Reading a minibinder's interface with a fimbrillin family protein

The starting design is a 76-residue minibinder that lays four strands and nearby loops against its target, a fimbrillin family protein from Bacteroidales. Its structures and binding outcomes are all computed, and none has been checked by experiment.

Target sequence: MLSACSQDEVLNPLDKAPVAMTFTADISSQLRTNTRVSGTAFEQNDAVGIVACVLDDSGTETTDLTQLNCKYVYDGTRFSSESPYYFRNLQEVKFKAYYPYRSNAELNSERKFVIHADATHQTSVWQRRNDILYAEAAPTSVRRPQVAFSGENHAFKHLMSQMTIEFRAGDGIPDLSLLSGYTLKGLYLTGTYEIGTRDILADTGISRADLRMSVTGTATPSLSAAPVLLIPQPCSGNRLSLEVTYDGQVYKADLDPRTYTMASAILMKGYHYTFTVTVSKTGLSVGEVQIRDWTVIPGIPATATL

Starting design: MPFDFVSNNPDDRDELLAAIKAQGLTDDNDESESTVGTKTARVRKFHDGDDRYEFYEIIDNDDDSPSVIYFLERIR

Structure prediction before any mutation:
Amino acid sequence: MLSACSQDEVLNPLDKAPVAMTFTADISSQLRTNTRVSGTAFEQNDAVGIVACVLDDSGTETTDLTQLNCKYVYDGTRFSSESPYYFRNLQEVKFKAYYPYRSNAELNSERKFVIHADATHQTSVWQRRNDILYAEAAPTSVRRPQVAFSGENHAFKHLMSQMTIEFRAGDGIPDLSLLSGYTLKGLYLTGTYEIGTRDILADTGISRADLRMSVTGTATPSLSAAPVLLIPQPCSGNRLSLEVTYDGQVYKADLDPRTYTMASAILMKGYHYTFTVTVSKTGLSVGEVQIRDWTVIPGIPATATL
Amino acid sequence: MPFDFVSNNPDDRDELLAAIKAQGLTDDNDESESTVGTKTARVRKFHDGDDRYEFYEIIDNDDDSPSVIYFLERIR
Repeated sequence: MLSACSQDEVLNPLDKAPVAMTFTADISSQLRTNTRVSGTAFEQNDAVGIVACVLDDSGTETTDLTQLNCKYVYDGTRFSSESPYYFRNLQEVKFKAYYPYRSNAELNSERKFVIHADATHQTSVWQRRNDILYAEAAPTSVRRPQVAFSGENHAFKHLMSQMTIEFRAGDGIPDLSLLSGYTLKGLYLTGTYEIGTRDILADTGISRADLRMSVTGTATPSLSAAPVLLIPQPCSGNRLSLEVTYDGQVYKADLDPRTYTMASAILMKGYHYTFTVTVSKTGLSVGEVQIRDWTVIPGIPATATL
Repeated sequence: MPFDFVSNNPDDRDELLAAIKAQGLTDDNDESESTVGTKTARVRKFHDGDDRYEFYEIIDNDDDSPSVIYFLERIR
């Protein structure tokens, strides 16, 4: 029996015209307003790359048909593209998004780009470039071409680790005017990101090195140093060694980035680690660590040594 | 010195463990697991004489496509 099917009821939207993917996006509510990533949202001219993963009948990602790096630009209200992803058939697609966009010329043959986290790449400009965000949407199809990178599971999330040291003047130290810098010892300072993935990989083929940061001291009892962005990694020797330079003298301590539930010292993606370090005439002490998800905050071990 | 590595391919797990054994590292049969939020770290210990190594399996289960990172790291 031929049912009375209206010609206005299209079962395959591709019979009418090409269908472009569009999307809305949020960054997780944990964006800090005073960080190198400004505001709680994308800014005008921010660009994301969209990677499309077509799913087979079992829901498994395939690689055989993709516009693998479509650029979408934020205009202050919405994302749009001069070369959007067009749906090719009725198959489901899982859309993956990353920020900041990199052109295909900037990618290597494995579709990766390099991240440098050494001191020269810790300026606010470089931190914005190194603040890699990733989001993944629920599978959709040409029948629902509008995608949302929003909500608890699908908003953009930070892939780097972030650290802040808050200095305090302790016994025999009048203020922090003579504080000049600190060094985080033995870090992997180079990594790679493959577009459409959710992790940054440290480049372990490059030896660990020290991250030496300058600090302009102030005549105050406390001073929050500018944050650094770090590649997620296990800490060498299961500890993170710190050197602090005060009055031309180098003081040493160990930082412990472990939460109560972690057995090993690992800098985890999407976390902001805040260490309080007190400089006294007898050495450093490390107060209680604050560990915040860029979206959630667990506590807190504290360790002090000379 | 023994190799170090990192991988984000979940299919690599058994091959990486076999490579650790092939490098002559002895499995201590000491594995621990810790979870914070959606993230789980598993740590398995190895040694070579006085040298100590940790094999990390760092898992993120926050959606339908969980991710994993493998690290082998010399502790001392």

The binder's first three strands meet a target stretch that includes Met262, Ile266 and Met268. Its fourth strand reaches from target Arg198 to Gly237, its N-terminal loop rests on Leu201 and Thr204, and an acidic loop faces Lys157 and Arg198. Every substitution is in the binder, and each mutant is built from and compared with the template, the best design so far.

1. Binder Ser34, on the first strand, hydrogen-bonds to the backbone of target Thr261 and Ala263 and touches Met262. Binder Glu73, on the fourth, bonds to target Tyr188 and forms a salt bridge with Arg208. Is S34N+E73S harmful or helpful? Very harmful, the prediction suggests, and the template stays. The mutant has no reliable placement on the target. Asparagine may crowd serine's spot, and serine lacks glutamate's reach and charge, but the two effects cannot be separated.

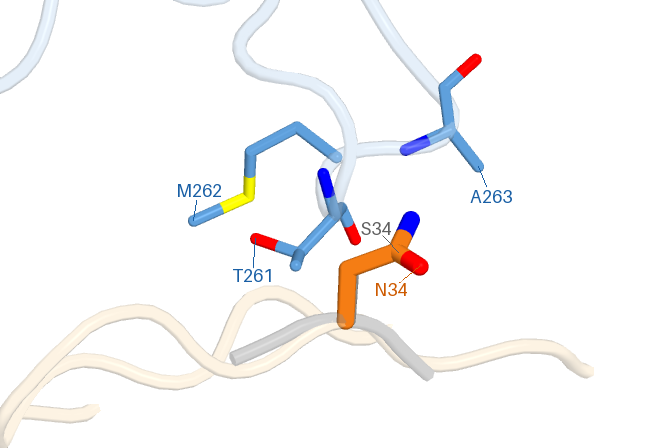
S34N overlaid on the earlier design's pose near target Thr261, Met262 and Ala263, with the old side chain gray, the new one orange and target residues blue. Each close-up shows one of several predicted models, with close polar atoms joined by dashes; the text goes by what most predictions agree on, which may be fewer bonds.

2. Binder Asn8, in the N-terminal loop, leans on target Leu201. Do we keep or toss N8A? Toss it, since predicted binding worsens. Alanine still touches Leu201, and binder Asp4 even gains a backbone hydrogen bond to target Thr204, so the contacts leave the decline unexplained.

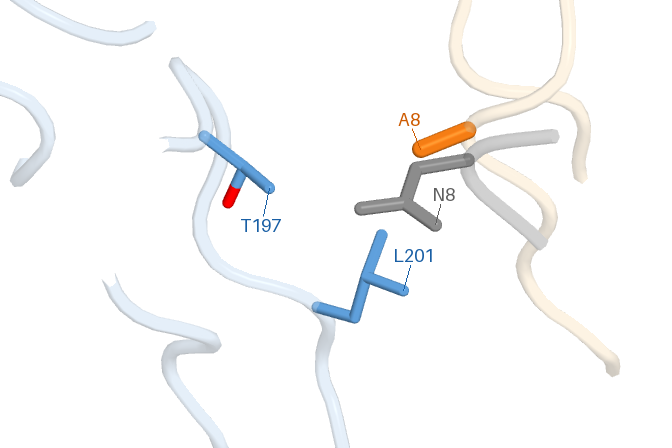
N8A beside target Thr197 and Leu201.

3. Binder Asp62, in the acidic loop, forms a salt bridge with target Lys157. Does D62N strengthen or weaken the complex? It is predicted to weaken it greatly, so Asp62 stays. No dependable bound arrangement emerges. Asparagine has nearly aspartate's shape without its charge, which suggests that the charge matters beside this basic patch.

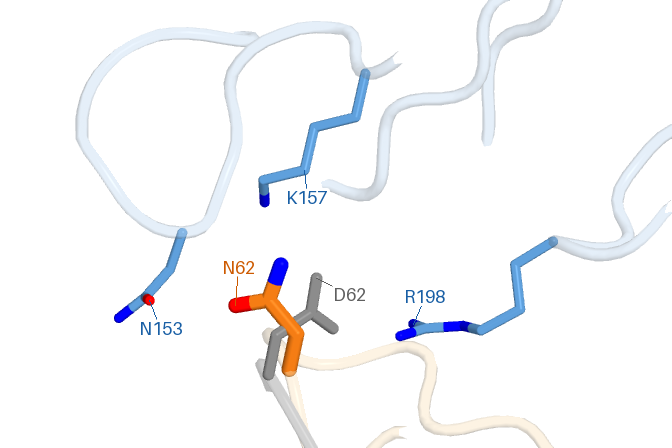
D62N overlaid on the earlier design's pose near target Asn153, Lys157 and Arg198.

4. Binder Ala41, on the second strand, touches target Met262. Is A41V an upgrade or a downgrade? A predicted upgrade, and this mutant becomes the template. Valine reaches target Ile266 and Met268 as well as Met262. Its branched side chain suits a strand and probably fills space that alanine leaves open against this hydrophobic patch.

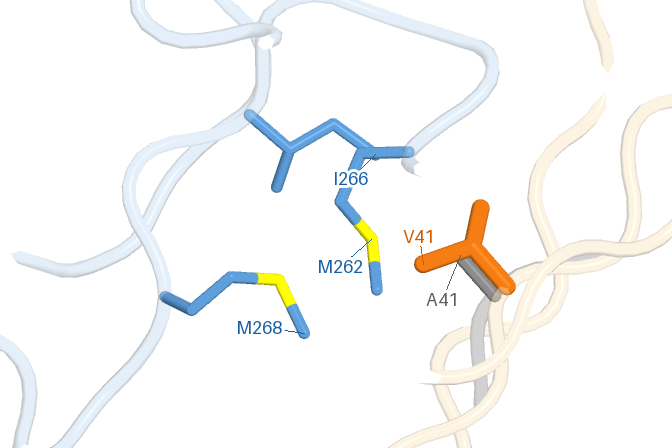
A41V with target Met262, Ile266 and Met268.

5. Binder Ile58, on the third strand, packs against target Ile266 and Met268. True or false: I58A would outperform the template? False; it is expected to bind far worse, and isoleucine stays. Alanine makes no lasting contact with the target. Binder Val41 also loses target Met262, and binder Ile69 loses Leu201, although the Asp4 backbone bond appears again. Shortening this side chain likely hollows out the hydrophobic contact and unsettles its neighbors.

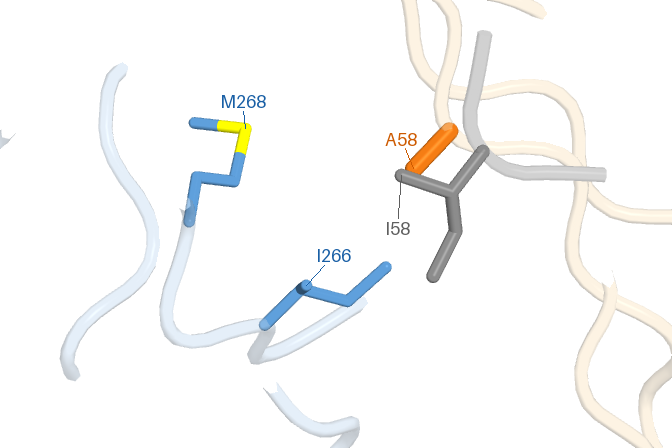
I58A facing target Ile266 and Met268.

6. Binder Ser34 now bonds to the backbone of target Thr261 and rests against Thr261 and Met262, while binder Val43, on the second strand, only grazes target Ser264. Would S34Y+V43N make binding worse or better? Much worse, by prediction, and both substitutions are dropped. The complex has no convincing pose. Both mutants that enlarge Ser34 fare badly, consistent with a tight site, but each carries a second substitution that could be responsible.

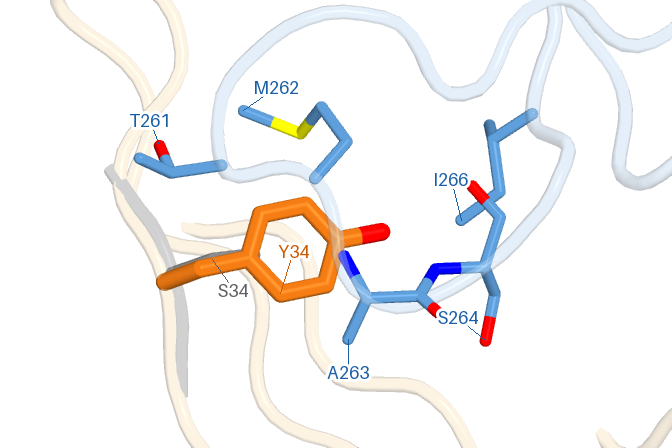
S34Y overlaid on the earlier design's pose near target Thr261, Met262, Ala263, Ser264 and Ile266.

7. Binder Phe5, in the N-terminal loop, just brushes target Thr204. Is F5R harmful or helpful? Neither, apparently: predicted binding is about the same, and the template is retained. Arginine makes the same glancing contact. Since an aromatic ring and a positive charge do equally well, this side chain probably contributes little to the interface.

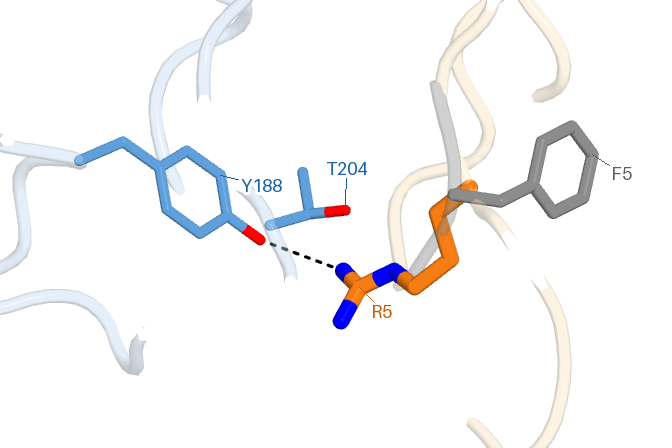
F5R near target Tyr188 and Thr204.

8. Binder Glu54, on the third strand, hydrogen-bonds to target Asn238 and Ser264. Should we keep or toss E54Q? Toss it; modelled binding declines. Glutamine holds no consistent target contact, while binder Ile58 loses target Met268 and binder Ile75 loses Gly237. A carboxylate accepts hydrogen bonds through both oxygens, so it may bridge these two partners better than an amide can.

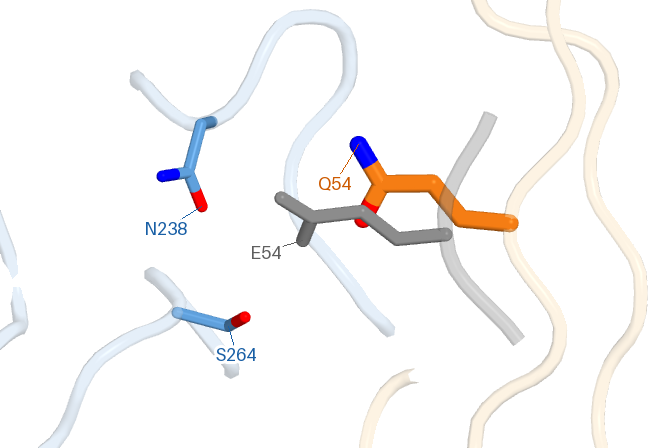
E54Q with target Asn238 and Ser264.

9. Binder Asp64, in the acidic loop, hydrogen-bonds to target His154. Does D64I strengthen or weaken the complex? It weakens the predicted complex, and aspartate remains. Isoleucine touches His154 without bonding to it, and binder Ile58 again loses target Met268. A branched, wholly nonpolar side chain may be a poor fit for this loop and its polar surroundings.

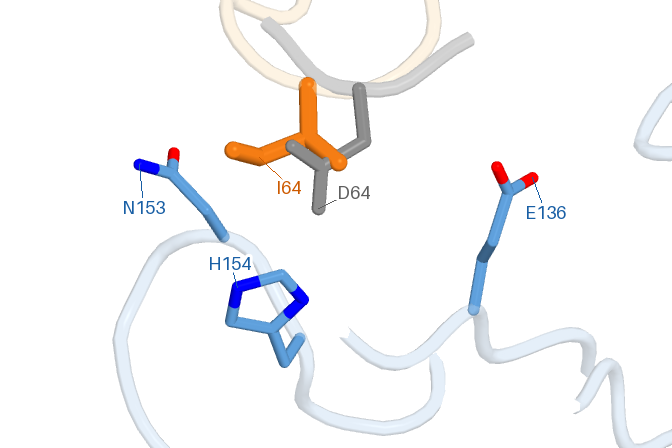
D64I near target Glu136, Asn153 and His154.

10. Binder Lys39, on the second strand, lies against target Met268, Lys269 and Tyr271. Binder Phe71, on the fourth, meets target Ala202, Gln233 and Pro234. Is K39Q+F71Y an upgrade or a downgrade? An upgrade in computed binding, so both substitutions enter the template. Gln39 keeps Met268 and Lys269 and bonds to the Lys269 backbone. Tyr71 bonds to the Ala202 backbone and packs against Ala202, Thr204 and Pro234. Binder Asp60 gains target Arg198, though Ile58 and Ile69 give up Met268 and Leu201, respectively. The new hydrogen bonds may help, as may removing a positive charge beside Lys269, but neither substitution can be credited alone.

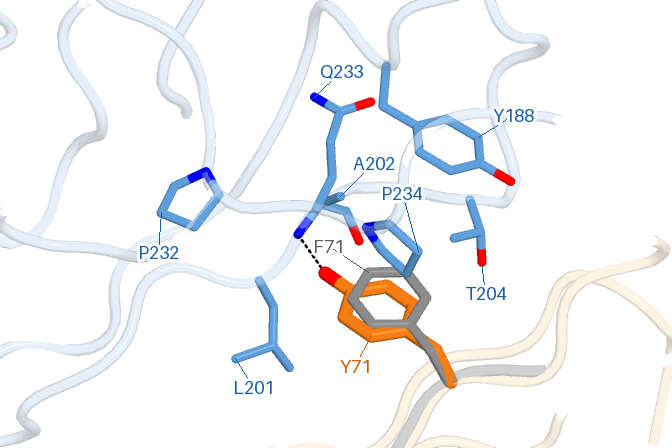
F71Y among target residues including Ala202, Thr204, Gln233 and Pro234.

11. Binder Val6, in the N-terminal loop, rests on target Leu201 and Thr204. True or false: V6T would beat the template? True, according to the prediction, and it becomes the new template. Threonine preserves both contacts and adds a hydrogen bond to Thr204, while binder Glu73 regains its bond to target Tyr188. Threonine is shaped much like valine, so it probably adds a polar link at little cost in packing.

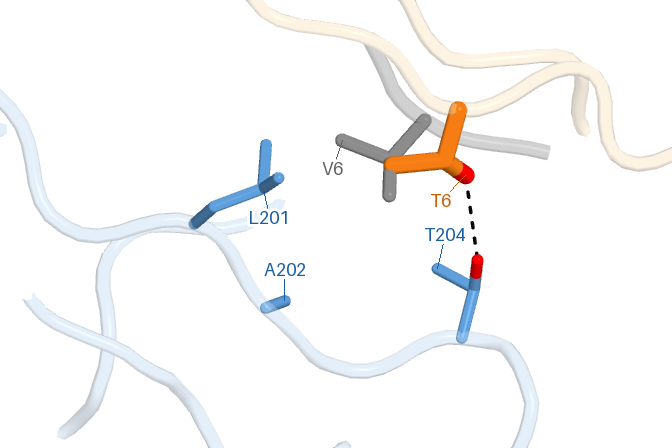
V6T with target Leu201, Ala202 and Thr204.

12. Binder Val41 now packs against target Ile266 and Met268, and binder Ile69, on the fourth strand, against target Asp199 and Leu201. Would V41A+I69M make binding worse or better? Far worse in the model, so the template stands. Ala41 reaches only target Met262, while Met69 keeps isoleucine's partners. Binder Ile58 recovers target Met268, but Thr6 loses its bond to Thr204. Undoing the gain of mutant 4 plausibly accounts for some of the drop, though methionine's share is unknown.

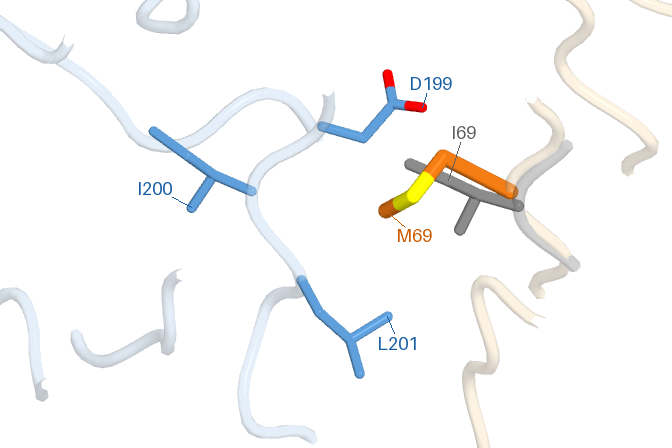
I69M beside target Asp199, Ile200 and Leu201.

13. Binder Ser65, in the acidic loop, hydrogen-bonds to target Glu136 and, through its backbone, to Arg198. Is S65D harmful or helpful? Apparently neither; the prediction hardly moves, and serine stays. Aspartate keeps the backbone bond but loses Glu136. Binder Asp62 switches its salt bridge from target Arg198 to Lys157, and binder Asp63 replaces Asp64 as the like charge near Glu136. The loop seems to trade one set of contacts for a comparable one.

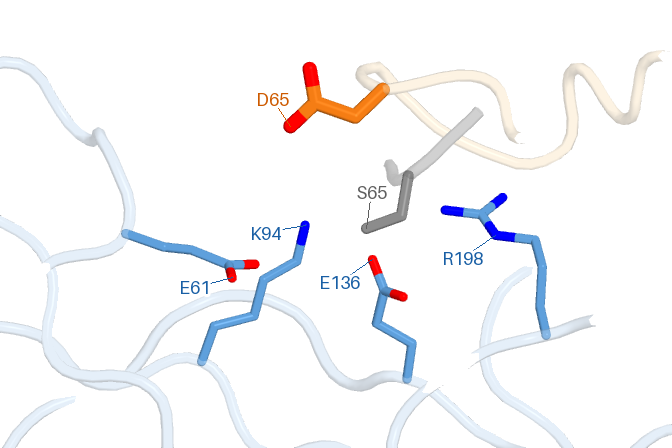
S65D near target Glu61, Lys94, Glu136 and Arg198.

14. Binder Ile75, on the fourth strand, touches target Gly237 and Asn238. Is I75Q one to keep or toss? Either would do, as expected binding is about level, and the template keeps isoleucine. Glutamine bonds to the Gly237 backbone. Elsewhere, packing gained with target Thr261 and Tyr188 comes with lost contacts to Met268 and Ser264, and these changes may roughly cancel.

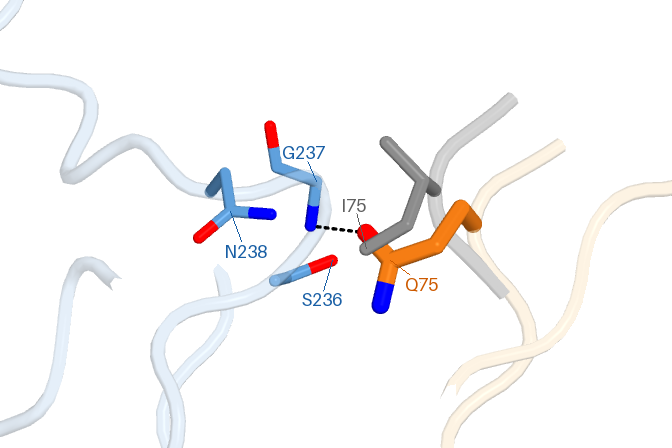
I75Q with target Ser236, Gly237 and Asn238.

15. Binder Asp62 forms a salt bridge with target Arg198. Binder Tyr71 bonds to the backbone of target Ala202 and packs against Ala202, Thr204 and Pro234. Does D62K+Y71D strengthen or weaken the complex? It is predicted to weaken it severely, and neither substitution is kept. No trustworthy pose is found. Lysine would bring a positive charge to a basic patch, and aspartate would put a charge where a ring had packed. Mutant 3 makes the first suspect, but either could contribute.

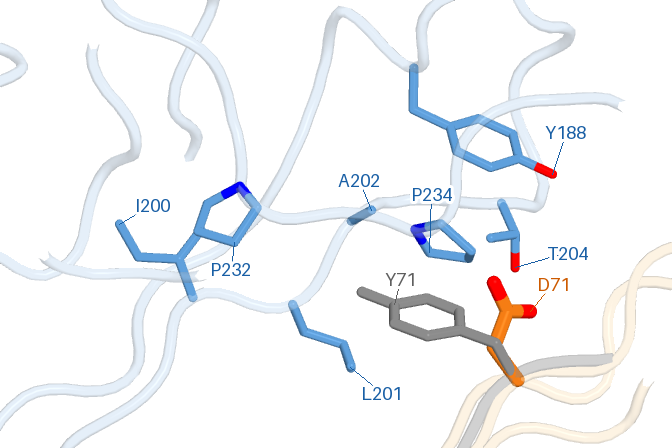
Y71D overlaid on the earlier design's pose near target Tyr188, Ala202, Thr204 and Pro234.

16. Binder Thr6 touches target Leu201 and bonds to Thr204, while binder Ile75 meets target Gly237 and Asn238. Is T6V+I75V an upgrade or a downgrade? A predicted downgrade, leaving the template unchanged. Val6 keeps the packing without the hydrogen bond, and Val75 reaches only Gly237. Binder Glu54 also loses target Asn238, and binder Tyr56 loses Ile266. The result agrees with threonine's advantage in mutant 11, although the shorter residue at 75 may also cost something.

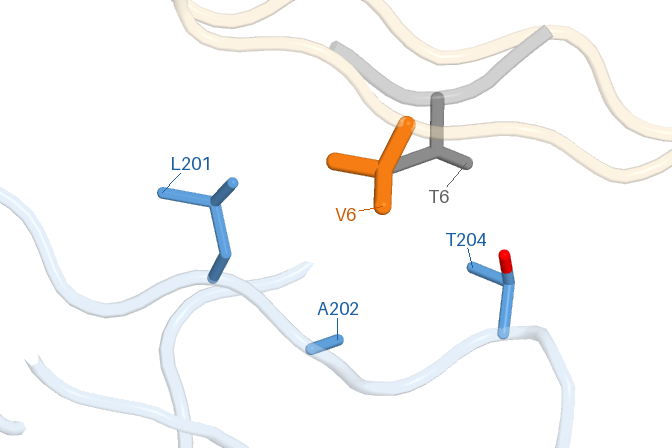
T6V beside target Leu201, Ala202 and Thr204.

17. Binder Asp64 bonds to target His154 but sits near the like charge of Glu136. True or false: D64H would outperform the template? False; the two are predicted to roughly tie, and aspartate stays. Histidine packs against Glu136 and His154, and binder Asp60 gains a backbone bond to target Arg198. The His154 bond thus seems dispensable, and histidine's polar ring may suit these surroundings better than isoleucine does.

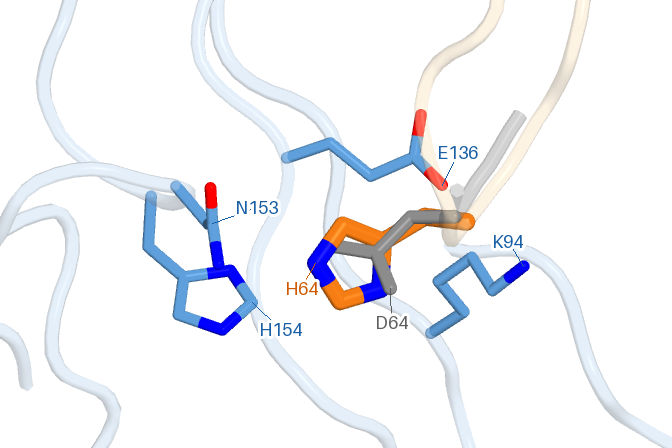
D64H near target Lys94, Glu136, Asn153 and His154.

The best design overall is mutant 11, carrying V6T+K39Q+A41V+F71Y. It is predicted to bind far better than the starting design, with a confidently modelled interface.

Final design: MPFDFTSNNPDDRDELLAAIKAQGLTDDNDESESTVGTQTVRVRKFHDGDDRYEFYEIIDNDDDSPSVIYYLERIR

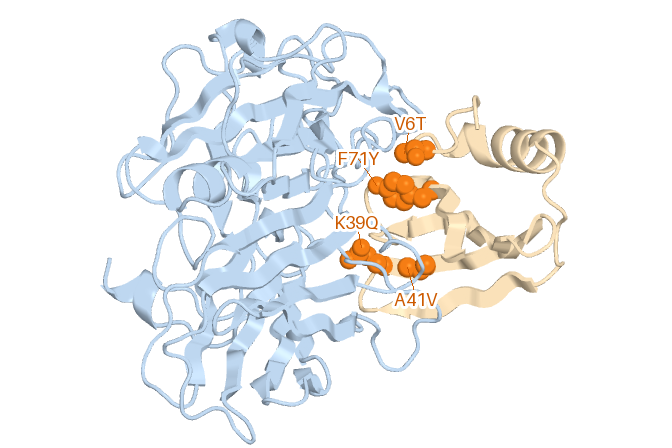
The whole final complex, with the target pale blue, the binder pale orange and the side chains that differ from the start as orange spheres.

So what does this target want from a binder? The predictions favor branched hydrophobic side chains, Val41 and Ile58, against the target patch around Ile266 and Met268, and disfavor alanine at either position. They favor carboxylates at binder position 62, facing target Lys157 and Arg198, and at 54, between Asn238 and Ser264. Even the matching amides fall short there.

They also favor side chains that both pack and hydrogen-bond: Thr6 against target Thr204 and, as a pair, Gln39 and Tyr71 against the backbone of target Lys269 and Ala202. Asn8 is preferred to alanine, for unclear reasons. Ser34, Ile69 and Glu73 are prudent to retain, although the evidence comes only from double mutants. Binder positions 5, 64, 65 and 75 each tolerate the polar or charged replacement tried, but isoleucine at 64 is best avoided.